Reading substitutions in a minibinder against an MPN domain protein

The target, an MPN domain-containing protein from Bacillota, has this sequence: MTTTDELRYIQAFARIIGVKEDAAIEYAERKGLNALVDNATQLLSTPVQREKHQAFLDLYRMSSTINTRNPIINSPEKASSYFHSVMDEIYDKEAFVVAFLNTKNRIIDHEVVSIGTINSSLVHPREVFRNAIINKANAVILCHNHPSGDLLTIV

The starting design, a minibinder of 64 residues, has this one: SRYILEIFLMENRVKIDIIDVEELRVVETYLLPADNDEEIYRIENEYLRRGYIIFMRFVKGPIN

The two are predicted to dock like this:
Amino acid sequence: MTTTDELRYIQAFARIIGVKEDAAIEYAERKGLNALVDNATQLLSTPVQREKHQAFLDLYRMSSTINTRNPIINSPEKASSYFHSVMDEIYDKEAFVVAFLNTKNRIIDHEVVSIGTINSSLVHPREVFRNAIINKANAVILCHNHPSGDLLTIV
Amino acid sequence: SRYILEIFLMENRVKIDIIDVEELRVVETYLLPADNDEEIYRIENEYLRRGYIIFMRFVKGPIN
Repeated sequence: MTTTDELRYIQAFARIIGVKEDAAIEYAERKGLNALVDNATQLLSTPVQREKHQAFLDLYRMSSTINTRNPIINSPEKASSYFHSVMDEIYDKEAFVVAFLNTKNRIIDHEVVSIGTINSSLVHPREVFRNAIINKANAVILCHNHPSGDLLTIV
Repeated sequence: SRYILEIFLMENRVKIDIIDVEELRVVETYLLPADNDEEIYRIENEYLRRGYIIFMRFVKGPIN
């Protein structure tokens, strides 16, 4: 056990499921943190614990799905992570991504423009503003993927 | 990208902040007339091609 966030995760898990904290820590250290989600049978000794674990899995899967599609982007690091995940799906093409955010900085939607070149009218302030109104966005994030370059794009 | 651009679309000005993600600070600020579409567009595209992520925020209208 090495990080504060991991320990907090394990402690919360133990409290919710009703297992001993030390048992959950030992199990996670031996089997990995993901085992609390994927392979917890040996840790869960009572029907109540198994019932609570199933409820936890239901919430966990639903929450993961929601946050993956429409995350809150309130920092540059979160923006980078979001666009990295979007760009991984289009890795073989030069792409321009426009993401629309609501007043709480949650992603409403994104638009991928898969082209060989960036269309200047898509990036133009007037068009960004018009598209933001259509999507009822409070803010817009723009990112460009260079499929081969990443760090060296020279030509 | 190590840097991002934060663009504030105001009534008669556009402010562009270049932010260092590693140090979490603004390293440079540009202030341009809002009607200078060509320069705003040129800067925007240049930094997009360099791998910058651009945040645009609307300072006027119902969003504010």

The site spans target strands, including the stretch from N138 to H144, helices around P76 and from P125 to I133, and nearby loops. Every structure and binding effect here is computed, and none is measured. Each variant is made from, and compared with, the best design so far, called the parent sequence. At first this is the starting design, which has no reliable predicted placement on the target.

Is I to R at position 53 deleterious to binding? Yes, it is predicted to be. A branched hydrocarbon in the binder's third strand becomes long and positively charged, but neither version docks convincingly, so contacts offer no explanation.

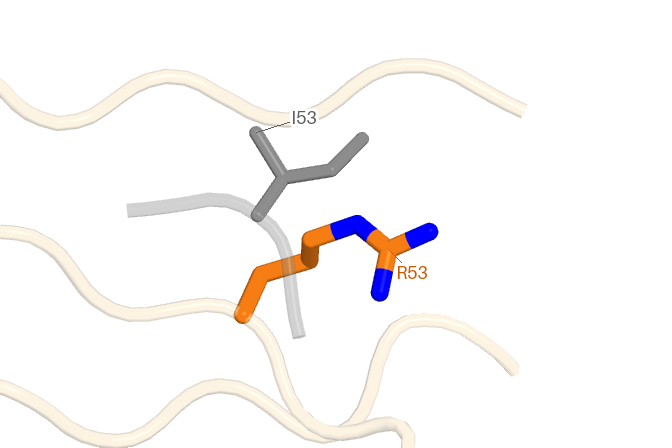
I to R at position 53, with the old binder laid onto the new pose and no target residue near enough to draw; close-ups show old side chains in gray, new ones in orange and target residues in blue. Here and below, any dashes link polar atoms that lie close in one sampled model; only those that persist from model to model count as bonds in the text.

Could I to F at position 54 cost the binder some of its grip? Yes, the modelled grip loosens. This next strand position stays hydrophobic while gaining a ring, and the binder still finds no definite seat.

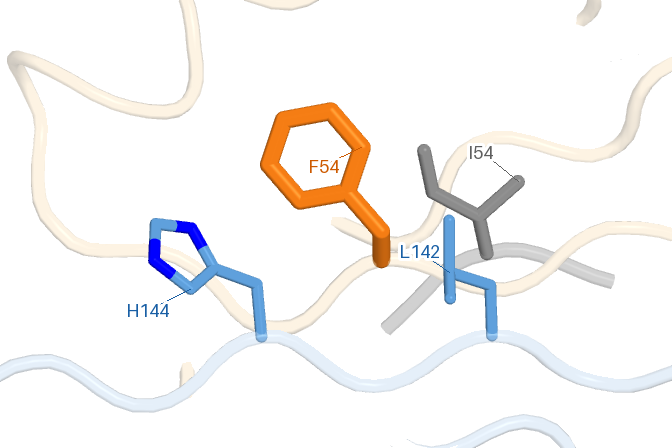
I to F at position 54, with the target's L142 and H144.

What do I to T at position 40 and E to K at position 44 do to binding? They impair it in the prediction. The binder's second helix loses hydrophobic surface and has one charge reversed. With no dependable pose, we cannot say which matters.

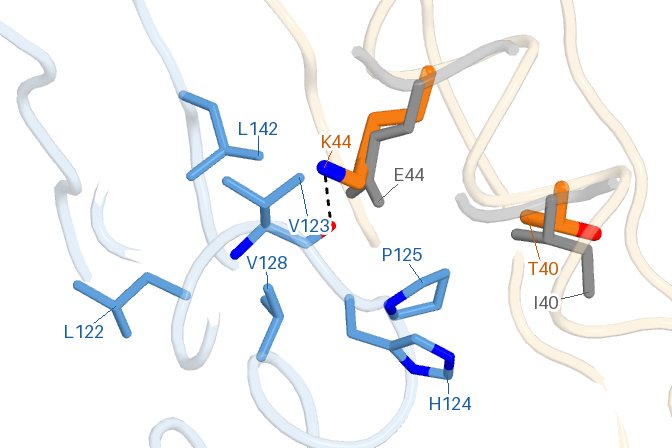
I to T at position 40 and E to K at position 44, with the target's L122, H124, P125 and L142.

True or false: R to L at position 49 with F to H at position 58 changes binding very little. False; computed binding deteriorates. The second helix loses a charge and the third strand gets a more polar ring, while the placement remains uncertain.

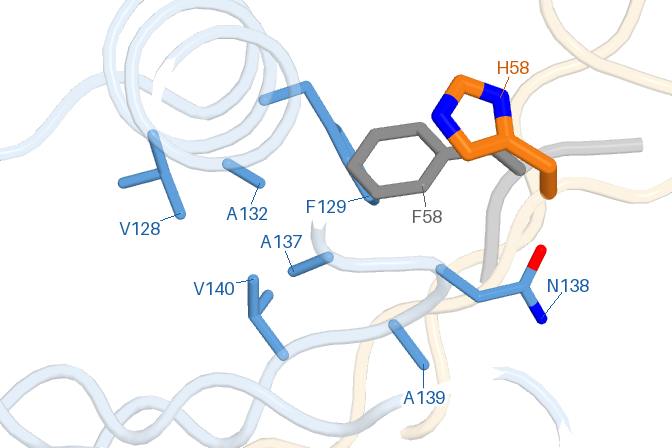
F to H at position 58, with the target's F129, A132, N138 and V140.

Do I to K at position 40 and R to Q at position 57 help or harm binding? They are expected to harm it. The second helix gains a positive charge and the third strand loses one, again without trustworthy contacts to interpret.

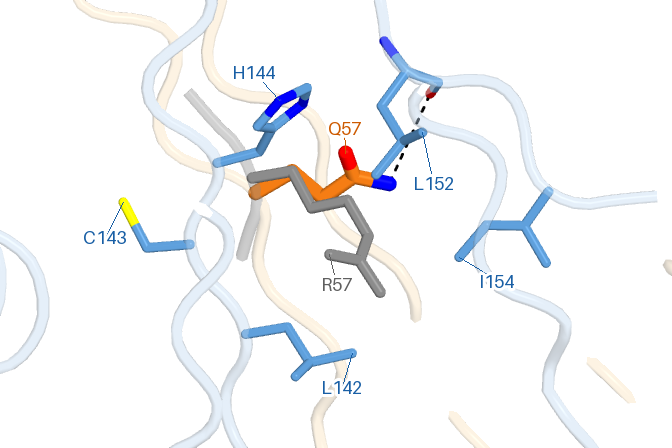
R to Q at position 57, with the old binder laid onto the new pose, near the target's L142, C143 and H144.

Is binding enhanced by N to D at position 45 with F to Y at position 58? No, it is predicted to diminish. An amide in the second helix becomes an acid and the strand's ring gains a hydroxyl. Neither effect can be separated out, and no clear pose emerges.

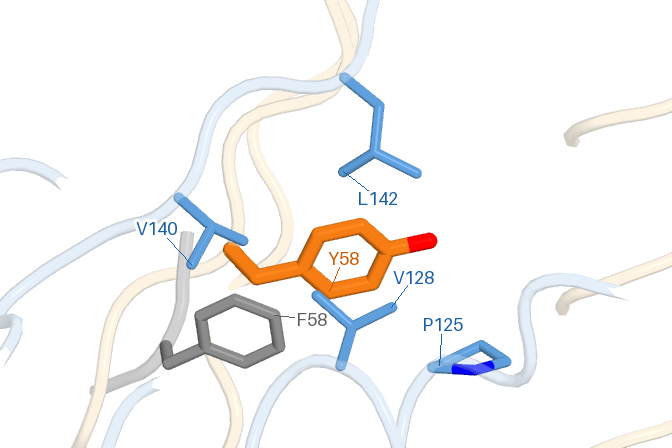
F to Y at position 58, with the old binder laid onto the new pose, near the target's P125, V128, V140 and L142.

Is the pairing of I to N at position 53 and R to H at position 57 deleterious? Yes, according to the prediction. Both lie in the third strand, and asparagine generally suits strands less than isoleucine does, but without a settled complex that is only a possible cause.

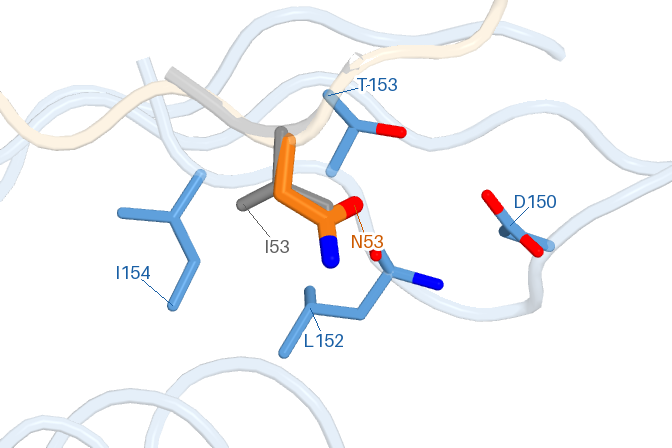
I to N at position 53, with the old binder laid onto the new pose, near the target's D150, L152, T153 and I154.

Could R to Y at position 57 with I to F at position 63 weaken the grip? Yes, the computed grip slackens. Adding rings to the third strand and the tail beyond it leaves the docking unresolved.

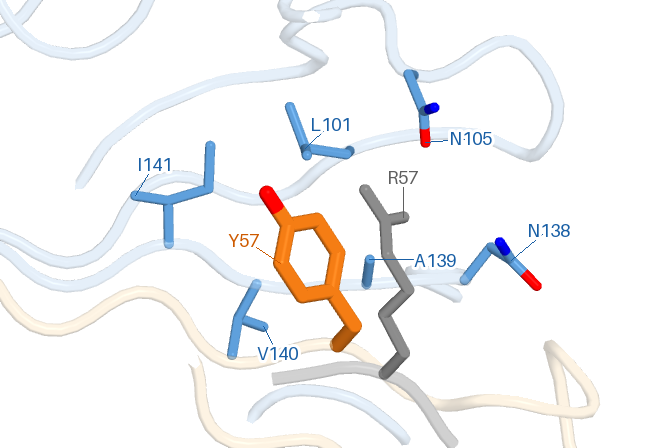
R to Y at position 57, with the target's L101, N105, A139 and I141.

What does D to Y at position 37 do to binding? It leaves predicted binding about unchanged. An acid in the second helix becomes aromatic, but a tie between two poorly placed designs says little about the position. The starting design remains the parent sequence.

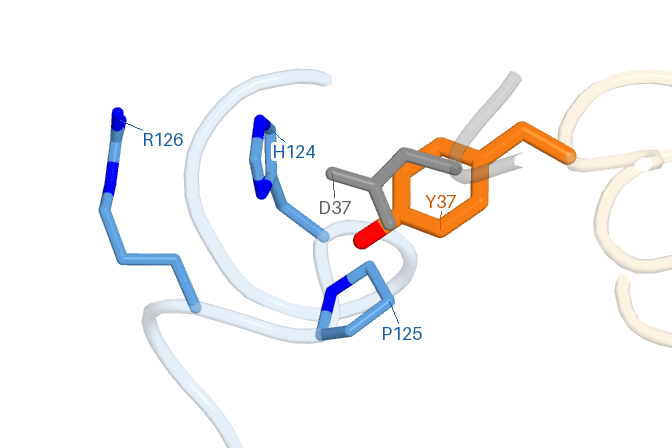
D to Y at position 37, with the target's H124, P125 and R126.

True or false: I to M at position 4 with L to Y at position 48 changes binding very little. False; predicted binding improves greatly, and a well-defined pose appears. The binder's Y48, in the second helix, rests against the target's F96, L122 and H144, a plausible home for an aromatic ring. Its M4, in the first helix, makes no consistent target contact. This variant alone cannot apportion the credit, and both substitutions pass into the new parent sequence.

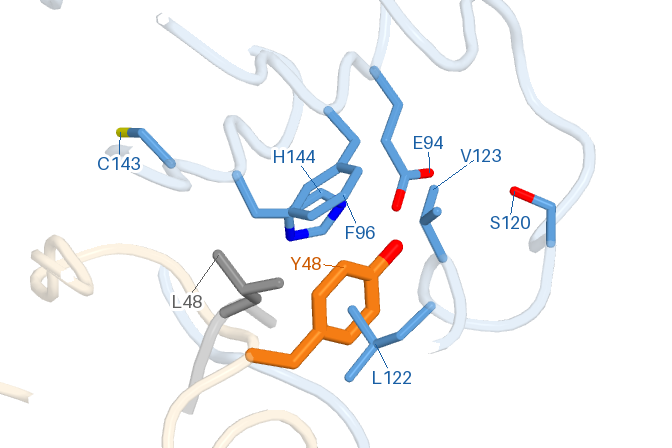
L to Y at position 48, with the target's F96, L122 and H144.

Do F to Y at position 8 and I to F at position 40 help or harm? They harm modelled binding. Position 8, in the first helix, still lies against the target's I133, and position 40 against its P125 and F129. Around them, contacts shift: the binder's V14 reaches target F129, its V21 backbone hydrogen bonds to target S80, and its D37 moves from target H124 to P125, while its E44 loses target P125 and L142. The larger side chains may disturb an already close fit.

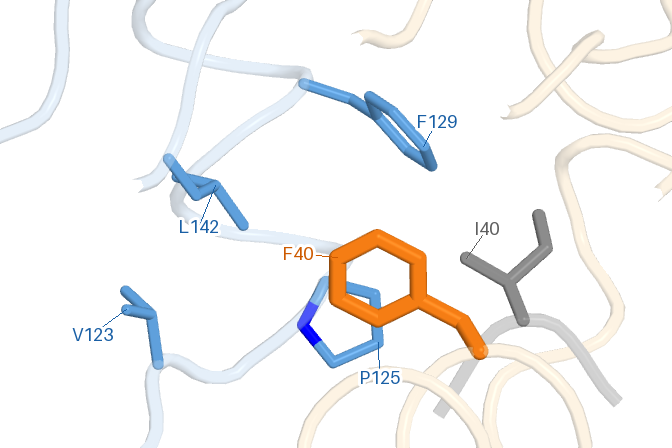
I to F at position 40, with the target's V123, P125, F129 and L142.

Is binding enhanced by F to M at position 58? No, it is predicted to fall sharply. The binder's F58 lies against the target's F129 and N138 and shares a backbone hydrogen bond with the latter. With methionine, the whole pose becomes uncertain. Since methionine could make the same backbone bond, the flat, rigid ring probably helps hold the strand in place.

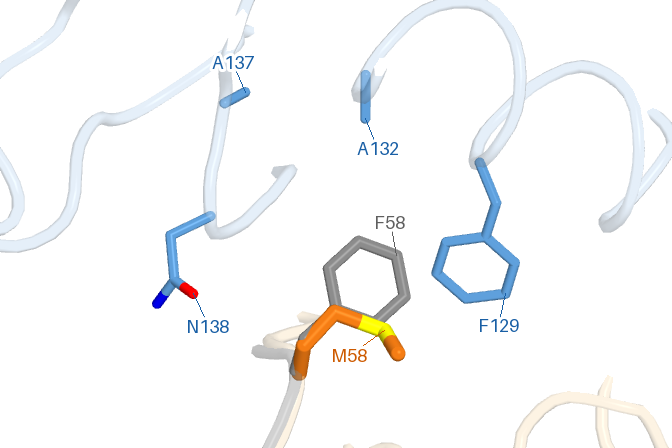
F to M at position 58, with the target's F129, A132, A137 and N138.

Is E to Q at position 6 with Y to K at position 52 deleterious? Yes, severely so in the prediction, and the defined pose is lost. The binder's E6, in the first helix, forms a salt bridge with the target's R126, which neutral glutamine cannot reproduce. Its loop residue Y52 only grazes the target's L142 and C143. The lost charge is a reasonable suspect, though the lysine may contribute.

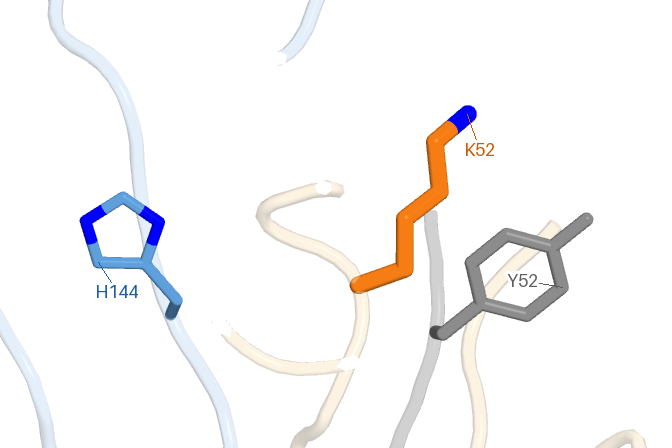
Y to K at position 52, with the variant laid onto the parent's pose, near the target's H144.

Could E to A at position 6 with R to Q at position 49 cost some grip? Yes, the modelled grip loosens drastically, leaving no reliable placement. Alanine also gives up the salt bridge to the target's R126, whereas the binder's R49 only brushes the target's H144 and T153 in the parent sequence. Two large losses now share the removal of this acid, which suggests it matters, although neither isolates it.

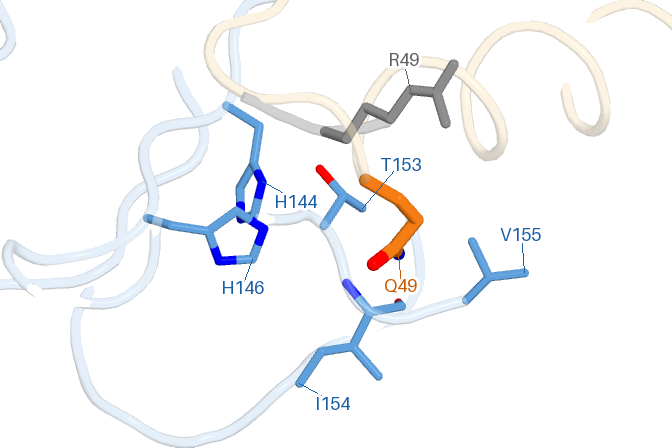
R to Q at position 49, with the variant laid onto the parent's pose, near the target's H144, H146 and T153.

What do L to W at position 5 and I to G at position 54 do to binding? They impair it heavily in the computation, and the docking becomes doubtful. The binder's L5 sits against the target's F129 and R130, where tryptophan may be too large. Its I54 both presses on the target's L142 and bonds to it backbone to backbone. Glycine removes that side chain and tends to loosen strands, so either substitution could be responsible.

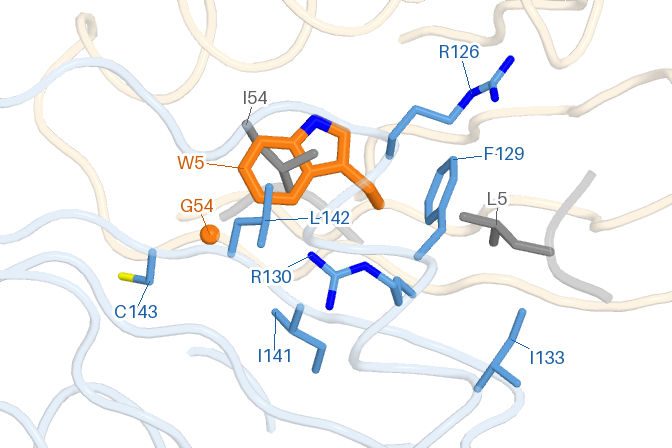
L to W at position 5 and I to G at position 54, with the variant laid onto the parent's pose, near the target's F129, R130, I133 and L142.

True or false: R to F at position 25 changes binding very little. False; expected binding deteriorates greatly. Either side chain, on the binder's second strand, only skims the target's P76, so the local contact does not explain the loss. Farther off, the binder's Y41 and N45 leave target L122, and its E44 trades target P125 for L122, perhaps reflecting a shift of the second helix.

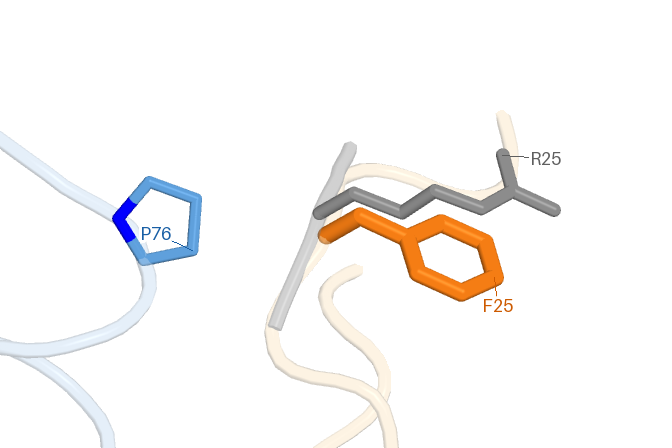
R to F at position 25, with the target's P76.

Does A to E at position 34 help or harm? It harms predicted binding badly, and the pose is no longer dependable. The binder's A34 is a loop residue with only a glancing contact on the target's F129. That accounts for little, though a larger, charged side chain might upset the loop leading into the second helix.

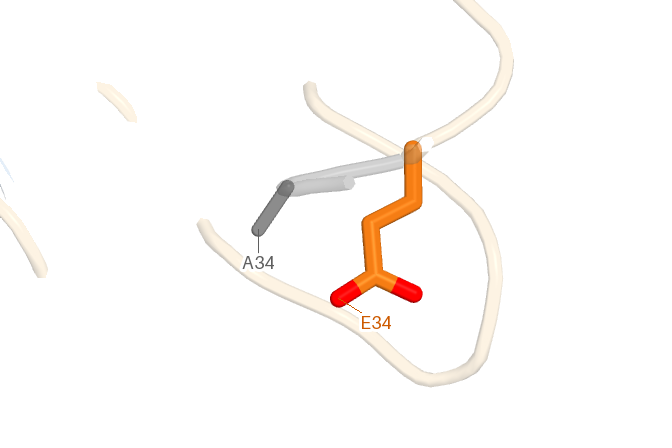
A to E at position 34, with the variant laid onto the parent's pose and no target residue near enough to draw.

Is binding enhanced by Y to L at position 48? Yes, predicted binding is enhanced, and this variant becomes the parent sequence. Leucine keeps the contact with the target's F96 but exchanges L122 and H144 for L142 and C143, suggesting that a compact hydrocarbon fits better against the target's strand. The binder's F58 also gains target A132, while its L9 loses target R126.

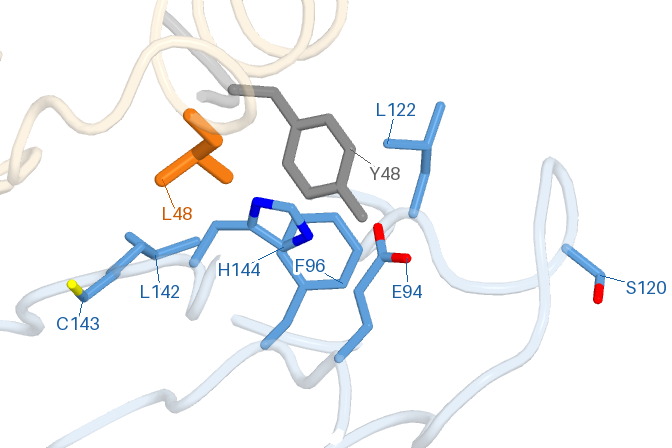
Y to L at position 48, with the target's F96, L122, L142, C143 and H144.

That variant is the best design overall: SRYMLEIFLMENRVKIDIIDVEELRVVETYLLPADNDEEIYRIENEYLRRGYIIFMRFVKGPIN

With leucine restored, it differs from the start only by I to M at position 4, yet it has a well-defined modelled interface and far better predicted binding. The methionine therefore earns the credit. It made no lasting target contact when introduced, so it may act through the binder's own fold, but the contacts do not tell us.

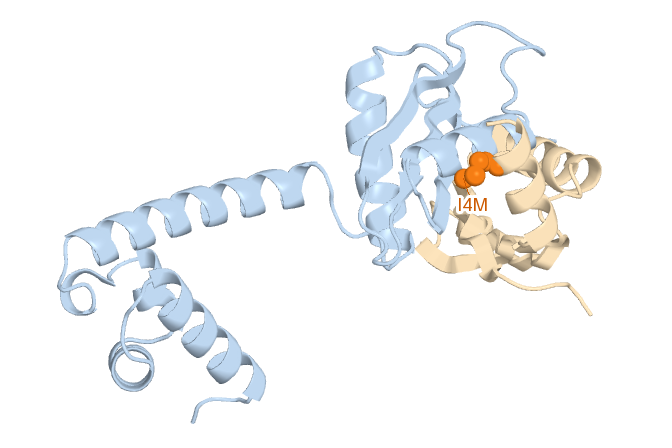
The final complex, with the target pale blue, the binder pale orange and the side chain that differs from the start as orange spheres.

What, then, does this target want? The predictions favor a binder strand that pairs with its own, through backbone hydrogen bonds from positions 54, 56 and 58 to the target's L142, V140 and N138. They favor hydrophobic cover around the target's F129, supplied by the binder's L5, F8, L9, I40, M56 and F58, with the clearest evidence for phenylalanine at 58. Leucine is preferred to tyrosine at 48, beside the target's F96, and methionine to isoleucine at 4.

Charge pairs complete the modelled interface: the binder's E6 and D37 meet the target's R126, and its R49 meets the target's E94, though no variant isolates their value. The predictions argue against methionine at 58, phenylalanine at 25 and glutamate at 34. Less certainly, since these substitutions came in pairs, they discourage losing the acid at 6, adding bulk at 5, 8 or 40, and putting glycine into the pairing strand.